The target is a kinase from Priestia.

Target sequence: MSGGKKEKKTKNFKEYTVIGKGRDGVVYHLMPDRCVKVFFKKETQRKELKAIQIGQSSSIIPRLYDYGADYIVMEYIKGISLAKYLKKNRHMTKSLVIKIMNLLDELRSLNFSRQDTELRHVLINEEGNLKIIDHKRAFTSNRSIPIKLLTELKELKLSKDFLAYVREIRPSVYEKWKEYG

Starting minibinder sequence: QLTEEENIARNFLMQLIKLEAKARGETLTVEQLEAIADKQLPEFVARHRALGINFEESSYEEMIAAYKKLQ

Structure prediction before any mutation:
């Protein structure tokens, strides 16, 4: 008996709090656990939606709730970006490296691009789990080496610690990544 | 080197393989998943294109419907 008329699907989300604004659109906070991204271009919305739809089987992808021609309603990830976290904490733990490697393995199993993974698009939630957002480039290339992530870790002076843990955990992966650290 | 359309097809195929393996009680390594997908991908793409699918342009719903028809 959901009487139908009280849909939360509206193209005008301007009454909601803005939680992010970027080149591709504006993100509004709809509910404690939901946000909506309203896209400036329908083509960008279409690419990101397809990636999110294909990726729903993976725990690293935000849950999809609804969408329209220029918007996507998805899980709001409570937490901070990994970029902000590492700038603040300046410390690499083995536990975090394992979580980062698991996230990259999930991207590989989804056949999503890993070379474009950026620390600012990886969120660490209140439970310490990683999620990834901004999937408009998911399909562009599927190189096994996360070049942008490794470059950013090097800029933070954390790549040596990161790669030392990668070597301990999975030596064969270390051998592939070591020249980029 | 895969085109963007072929990469999307590979993404879609890999998820279908993973779901079918789960239904059989199996968990595949990423390497096993990739090997199965790469073997199947040429025919998978051809059959879907024959139904009018362009993996870059078609909606997820259209891709699912075409897949079900091919079963």
């Amino acid at each position: 008996m959901s009487g139908g008329k009280k849909e939360k699907k509206t193209k005008n989300f301007k009454e909601y709090t803005v939680i992010g604004k970027g080149r591709d659109g504006v993100v509004y906070h709809l509910m404690p656990d939901r946000c909506v991204k309203v896209f400036f271009k329908k083509e960008t919305q279409r690419k990101e939606l397809k990636a999110i739809q294909i990726g729903q089987s993976s725990s690293i992808i935000p849950r999809l709730y609804d969408y329209g021609a220029d918007y996507i309603v998805m899980e709001y990830i409570k937490g901070i970006s990994l970029a902000k976290y590492l700038k603040k904490n300046r410390h690499m733990t083995k536990s975090l490296v394992i979580k980062i490697m698991n996230l990259l393995d999930e991207l590989r199993s989804l056949n999503f691009s890993r070379q474009d993974t950026e620390l600012r698009h990886v969120l660490i939630n209140e439970e310490g789990n990683l999620k990834i957002i901004d999937h408009k480039r998911a399909f562009t290339s599927n190189r096994s080496i996360p070049i942008k992530l490794l470059t950013e870790l090097k800029e933070l002076k954390l790549s040596k610690d990161f790669l030392a843990y990668v070597r301990e955990i999975r030596p064969s992966v270390y051998e592939k990544w070591k020249e980029y650290g | 080197q895969l085109t963007e359309e072929e990469n999307i097809a590979r993404n879609f195929l890999m998820q279908l393989i993973k779901l079918e393996a789960k239904a059989r009680g199996e968990t595949l390594t990423v390497e096993q998943l990739e090997a199965i997908a790469d073997k199947q991908l040429p025919e998978f793409v051809a059959r879907h294109r024959a139904l009018g699918i362009n993996f870059e342009e078609s909606s997820y719903e259209e891709m699912i419907a075409a897949y079900k028809k091919l079963q």

Every structure and every effect on binding described here comes from computation, not from experiment.

## Trial 1: Position 31

Put simply, Glu31Arg leaves the binder predicted to stick to the target about as tightly as before. Glu31, in the binder's second helix, forms a salt bridge with target Arg108, whereas arginine finds no stable partner. The bridge appears dispensable, perhaps because binder Glu34 also pairs with Arg108. The starting sequence remains the working design.

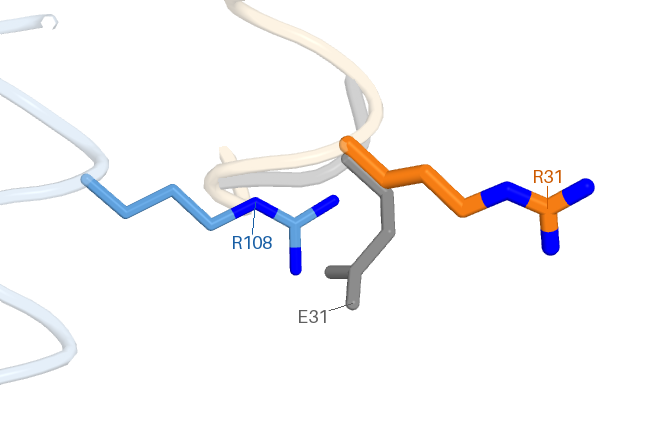
Glu31Arg beside target Arg108, with the old side chain in gray, the new one in orange and target residues in blue. Here and below, any dashes link polar atoms that lie close in one sampled model; only those that persist from model to model count as bonds in the text.

## Trial 2: Position 18

With Lys18Arg, the binder is predicted to bind the target more readily. Lys18, in the first helix, only grazes target Ser109, but arginine forms a salt bridge with target Glu106. Both residues are positive, so the gain plausibly comes from arginine's reach and its broad guanidinium group. Binder Asn11 also gains contact with target Phe112, while binder Gln15 loses a hydrogen bond to target Ser57. The edit enters the working design.

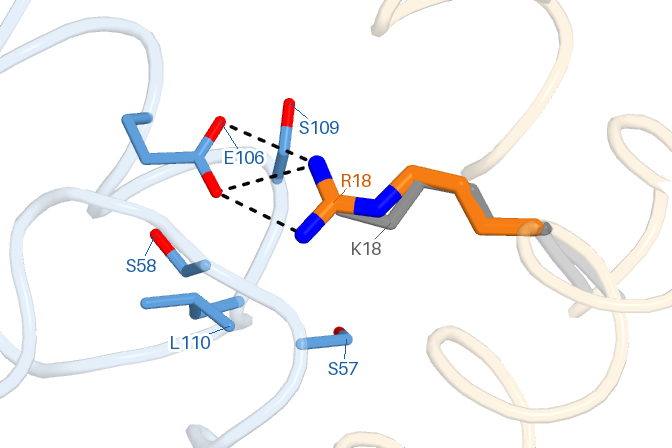
Lys18Arg with target Ser57, Glu106, Ser109 and Leu110.

## Trial 3: Positions 33 and 61

The binder receives Leu33Asn/Glu61Leu, and the predicted outcome is a large decline in binding. In the second helix, Leu33 rests against target Ser109, which the polar asparagine hardly reaches. In the third, Glu61 hydrogen-bonds to target Gln53 and Tyr67, whereas leucine's side chain cannot make such bonds and only brushes Tyr67. Either mismatch could contribute, and both edits are dropped.

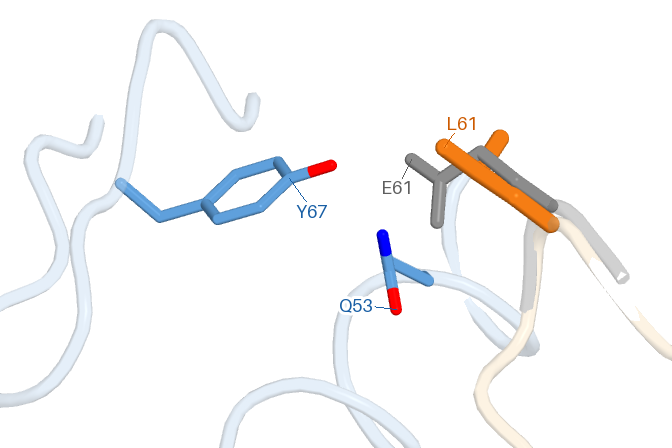
Glu61Leu with target Gln53 and Tyr67.

## Trial 4: Position 18

Arg18Glu makes the binder stick far less tightly in the prediction. The salt bridge to target Glu106 disappears, and the new glutamate merely skims target Ser57. Binder Gln15 also shifts from target Ser109 and Leu110 to the backbone of Ile54. A negative charge near Glu106 probably replaces attraction with repulsion. Arg18 stays.

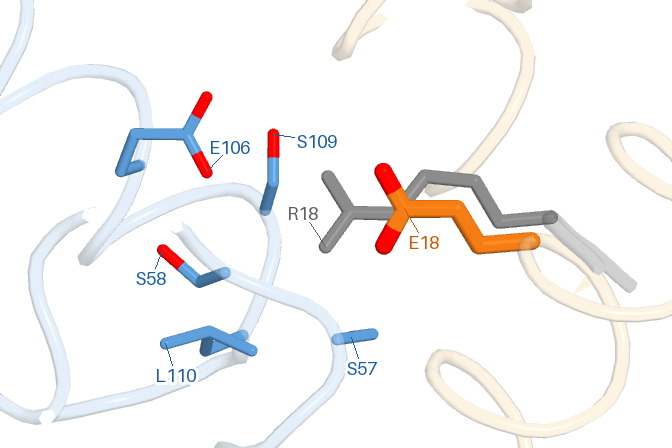
Arg18Glu with target Ser57, Glu106, Ser109 and Leu110.

## Trial 5: Position 60

With Tyr60Phe, the binder is expected to bind much as before. Either ring lies against target Gln53 and Ile54 from the binder's third helix, suggesting that the tyrosine hydroxyl adds little. The working design keeps Tyr60.

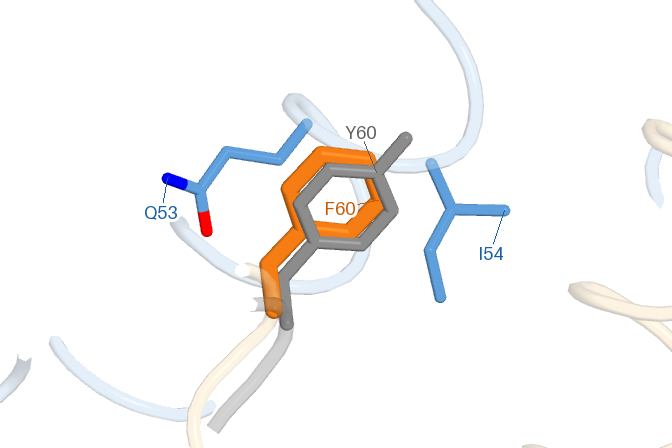
Tyr60Phe with target Gln53 and Ile54.

## Trial 6: Position 10

The edit is Arg10Gln, and the outcome for predicted binding is a decline. Like arginine, glutamine at this first-helix position touches and hydrogen-bonds to target Asn111. It adds a bond to target Asn142, and binder Glu34 gains a salt bridge with target Arg143. These contacts do not explain the decline, and Arg10 is retained.

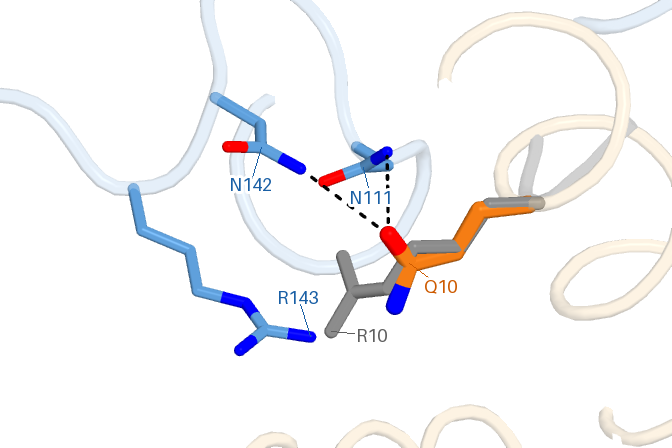
Arg10Gln with target Asn111, Asn142 and Arg143.

## Trial 7: Position 61

Glu61Asn leaves the modelled binder sticking about as tightly as before. The shorter, neutral asparagine loses the hydrogen bond to target Gln53 but keeps the one to Tyr67. A polar group may therefore be enough here, although new bonds from binder Asn7 to target Asn111 and the Phe139 backbone could mask a cost. The edit is not adopted.

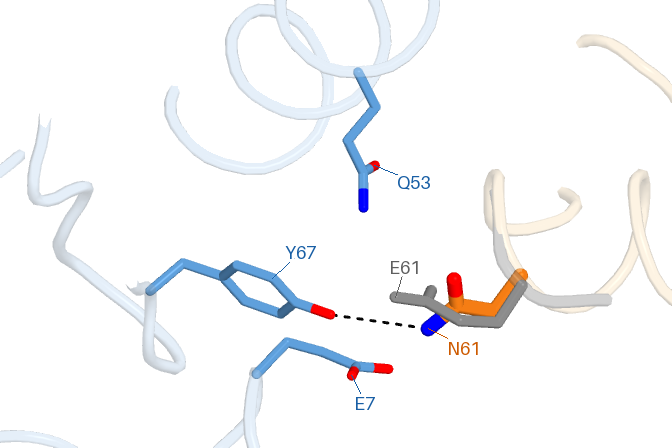
Glu61Asn with target Gln53 and Tyr67.

## Trial 8: Positions 11 and 58

Carrying Asn11Arg/Ser58Tyr, the binder is predicted to bind far less readily. Asn11, in the first helix, nestles among target Ile54, Asn111, Phe112 and Phe139. Arginine gives up the Phe139 contact and exchanges hydrogen bonds with Asn111 for bonding to the target's Leu110 backbone. Binder loop residue 58 keeps its backbone bond to target Lys50. A long, charged side chain may fit poorly at position 11, but the tyrosine could also be responsible. Neither edit is kept.

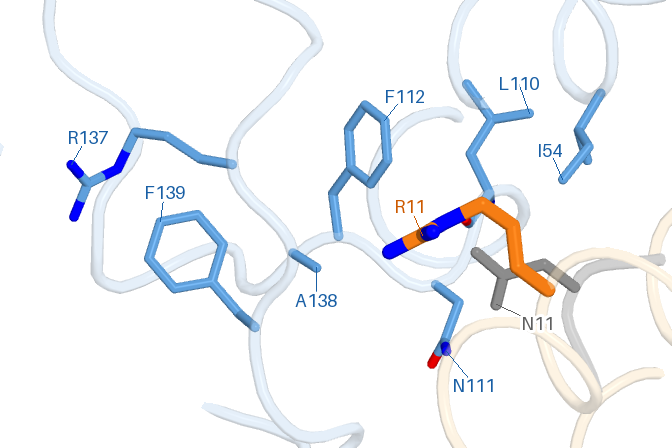
Asn11Arg with target Ile54, Leu110, Asn111, Phe112 and Phe139.

## Trial 9: Position 11

The binder receives Asn11His, with essentially no change in computed binding. Histidine loses target Asn111 and Phe139, but sits against Ile54, Leu110 and Phe112 and hydrogen-bonds to the Leu110 backbone. Asparagine's particular bonds thus seem replaceable, and losing them is unlikely by itself to explain trial 8. Asn11 remains in the working design.

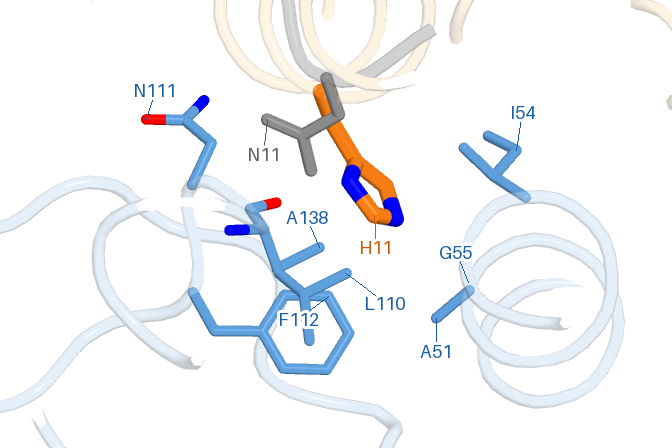
Asn11His with target Ile54, Leu110, Asn111 and Phe112.

## Trial 10: Positions 1 and 18

Put simply, Gln1Glu/Arg18Pro is predicted to make the binder stick less tightly. Binder residue 1 has no lasting target contact in either form. Proline removes the salt bridge to target Glu106 and, lacking a backbone NH, may distort the first helix. Binder Gln15 and Val30 also lose contact with target Leu110 and Ser109, respectively. Proline is the likelier cause, though it is not tested alone, and both edits are discarded.

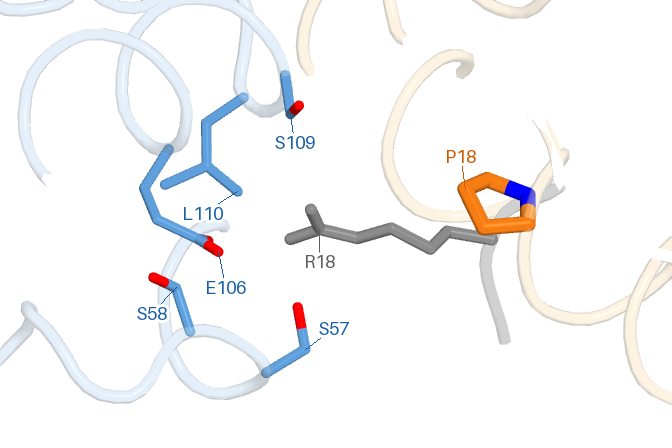
Arg18Pro with target Ser57, Glu106, Ser109 and Leu110.

## Trial 11: Position 34

With Glu34Asp, the binder is expected to bind less readily. Glu34, in the second helix, both lies along target Arg108 and forms a salt bridge with it. Aspartate, a methylene shorter, preserves only the bridge. Side-chain length therefore appears to matter even when charge is conserved, and Glu34 stays.

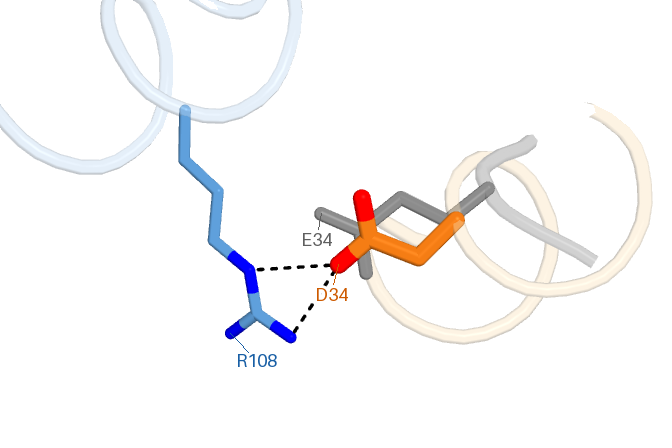
Glu34Asp with target Arg108.

## Trial 12: Positions 33 and 60

The edits are Leu33Ala/Tyr60Arg, and predicted binding is about unchanged. Alanine loses leucine's contact with target Ser109, and arginine loses the ring's contacts with target Gln53 and Ile54. Meanwhile, binder Glu4 meets target Thr140, and binder Asn7 bonds to target Asn111 and the Phe139 backbone. Either the lost packing matters little or these gains offset it. The working design is unaltered.

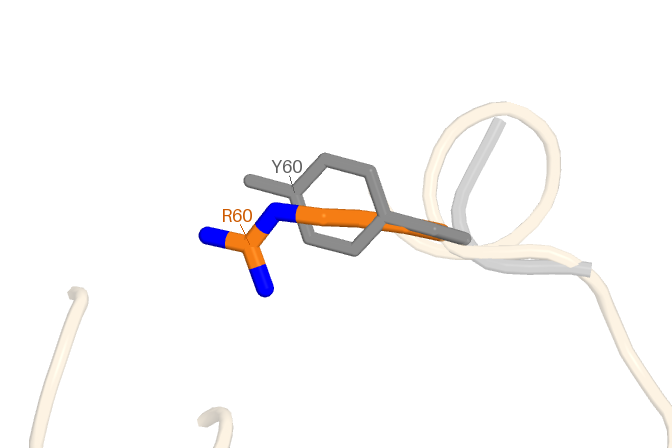
Tyr60Arg, with the old binder laid onto the new pose and no target residue close enough to be drawn.

## Trial 13: Positions 12 and 56

Phe12Ile/Glu56Gln makes the binder stick less tightly in the prediction. In the first helix, isoleucine meets target Ile54 more fully than phenylalanine does, but binder Gln15 loses its contact there. Binder loop residue 56 keeps its backbone bonds to target Arg46 and Lys50. Removing a negative charge near these basic residues may be costly, but the contacts do not settle the cause. Both edits are set aside.

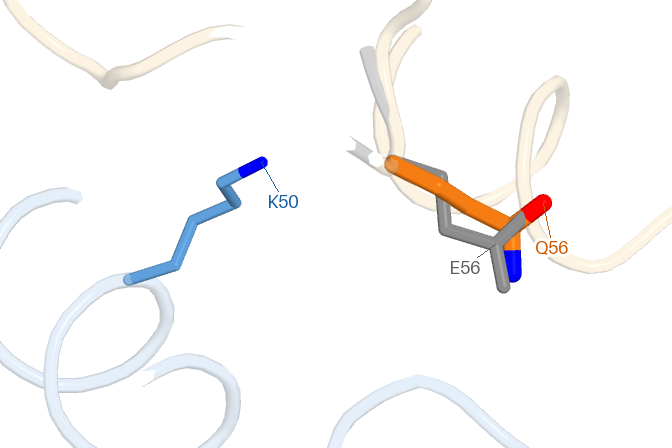
Glu56Gln with target Lys50.

## Trial 14: Positions 10 and 15

With Arg10His/Gln15Phe, the binder is predicted to bind far less readily. Histidine preserves arginine's interactions with target Asn111. Gln15, in the first helix, touches target Ile54 and Leu110 and bonds to the Ser109 backbone, whereas phenylalanine contacts only target Ser57. Binder Asn7 and Asn11 lose contacts too. The bulky ring may unseat the helix, although trial 6 suggests that losing Arg10 also carries a cost. Neither edit is adopted.

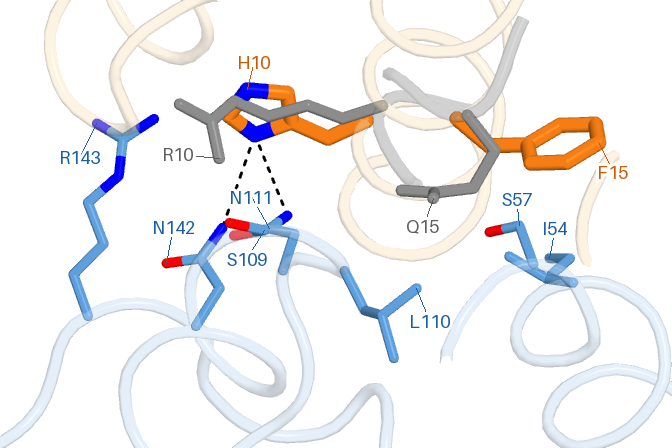
Arg10His/Gln15Phe with target Ile54, Ser57, Ser109, Leu110 and Asn111.

## Trial 15: Positions 8 and 63

The binder receives Ile8Leu/Met63Gln, and the result is a decline in modelled binding. Residue 8, in the first helix, still rests on target Phe139. In the third helix, methionine's packing against target Lys50 gives way to a hydrogen bond from glutamine, and binder Glu56 loses its backbone bond to that lysine. Nonpolar contact may suit Lys50's long side chain better, but the edits cannot be separated. Both are dropped.

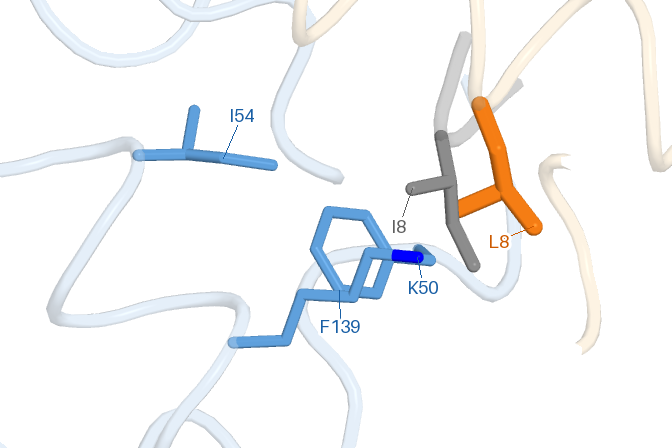
Ile8Leu with target Lys50, Ile54 and Phe139.

## Trial 16: Positions 15 and 33

Put simply, Gln15Ser/Leu33Ile is predicted to make the binder stick more tightly. Serine keeps glutamine's contact with target Ile54 but loses Leu110 and the Ser109 backbone bond, and isoleucine only brushes Ser109. Elsewhere, binder Arg18 gains a hydrogen bond to the target's Ser57 backbone, and binder Asn7 bonds to target Asn111 and the Phe139 backbone. A smaller residue 15 may let the first helix settle better, though neither edit can be credited alone. Both join the working design.

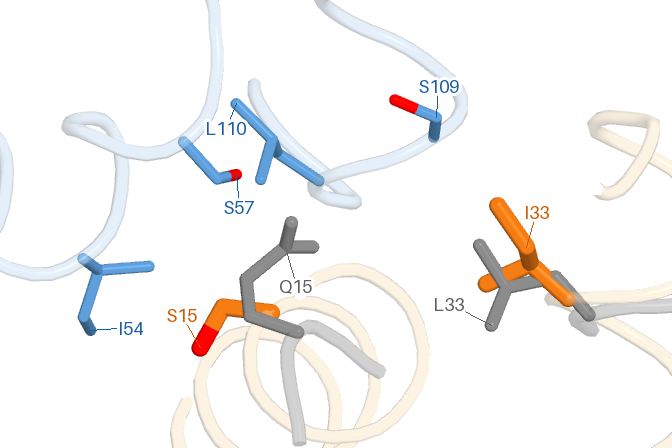
Gln15Ser/Leu33Ile with target Ile54, Ser57, Ser109 and Leu110.

## Trial 17: Positions 11 and 14

With Asn11Gly/Met14Lys, the binder is predicted to bind more readily. Glycine gives up asparagine's hydrogen bonds and only skims target Ile54, Leu110, Asn111 and Phe139. A helical turn away, lysine retains methionine's packing against target Ser109 and Asn111, while its amino group allows new hydrogen bonds to Asn111 and the Arg108 backbone. Binder Asn7 now lies against target Phe139 and trades a bond to Asn111 for one to Asn142. Lysine's bonds, the room left by glycine, or both may underlie the gain. Both edits are carried forward.

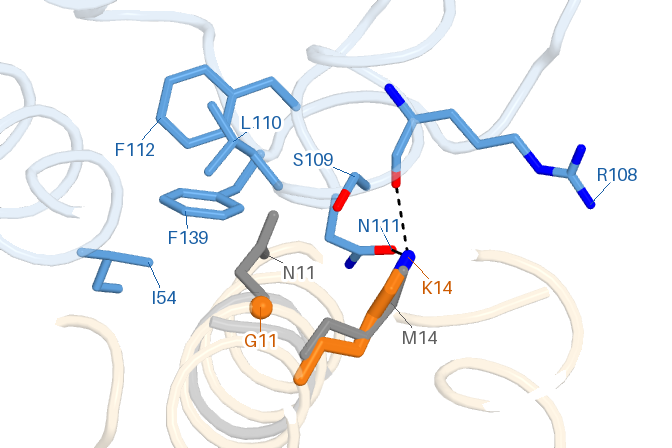
Asn11Gly/Met14Lys with target Ile54, Arg108, Ser109, Asn111 and Phe139.

## The final design

The best design overall carries Asn11Gly/Met14Lys/Gln15Ser/Arg at position 18 (Lys18Arg)/Leu33Ile. It is predicted to bind far better than the start, with a confidently modelled interface.

Final sequence: QLTEEENIARGFLKSLIRLEAKARGETLTVEQIEAIADKQLPEFVARHRALGINFEESSYEEMIAAYKKLQ

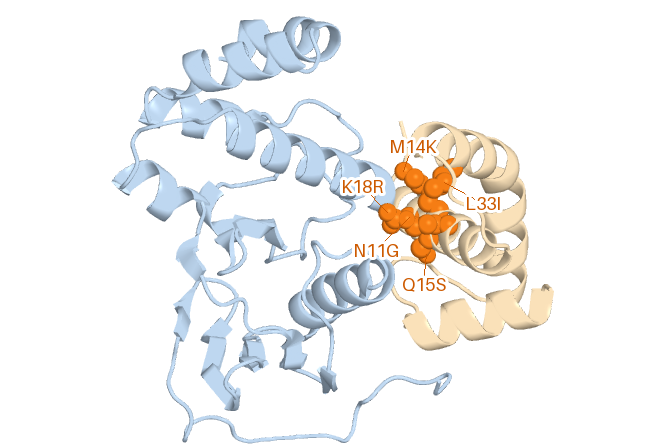
The final complex, with the target in pale blue, the binder in pale orange and side chains that differ from the start as orange spheres.

## What the predictions favor

In the binder's first helix, the predictions favor arginine at 18, paired with target Glu106, and arginine over glutamine at 10, beside target Asn111. They also favor small residues at 11 and 15 together with Lys14 and Ile33, although these were tested only in pairs. Binder Glu4, Asn7 and Ile8 cover target Phe139.

In the second helix, binder Val30 and Glu34 meet target Arg108, with full glutamate length preferred at 34. The backbone of the following loop bonds to target Arg46 and Lys50, supported by a salt bridge from binder Glu57 and packing from Met63. Binder positions 31, 60 and 61 are more tolerant, accepting arginine, phenylalanine and asparagine, respectively.

The clearest things to avoid in the binder are a negative charge at 18 and a shortened acid at 34. Paired edits also caution against proline at 18, arginine at 11, phenylalanine at 15, leucine at 61 and glutamine at 56 or 63. Throughout, extra contacts alone do not ensure better predicted binding.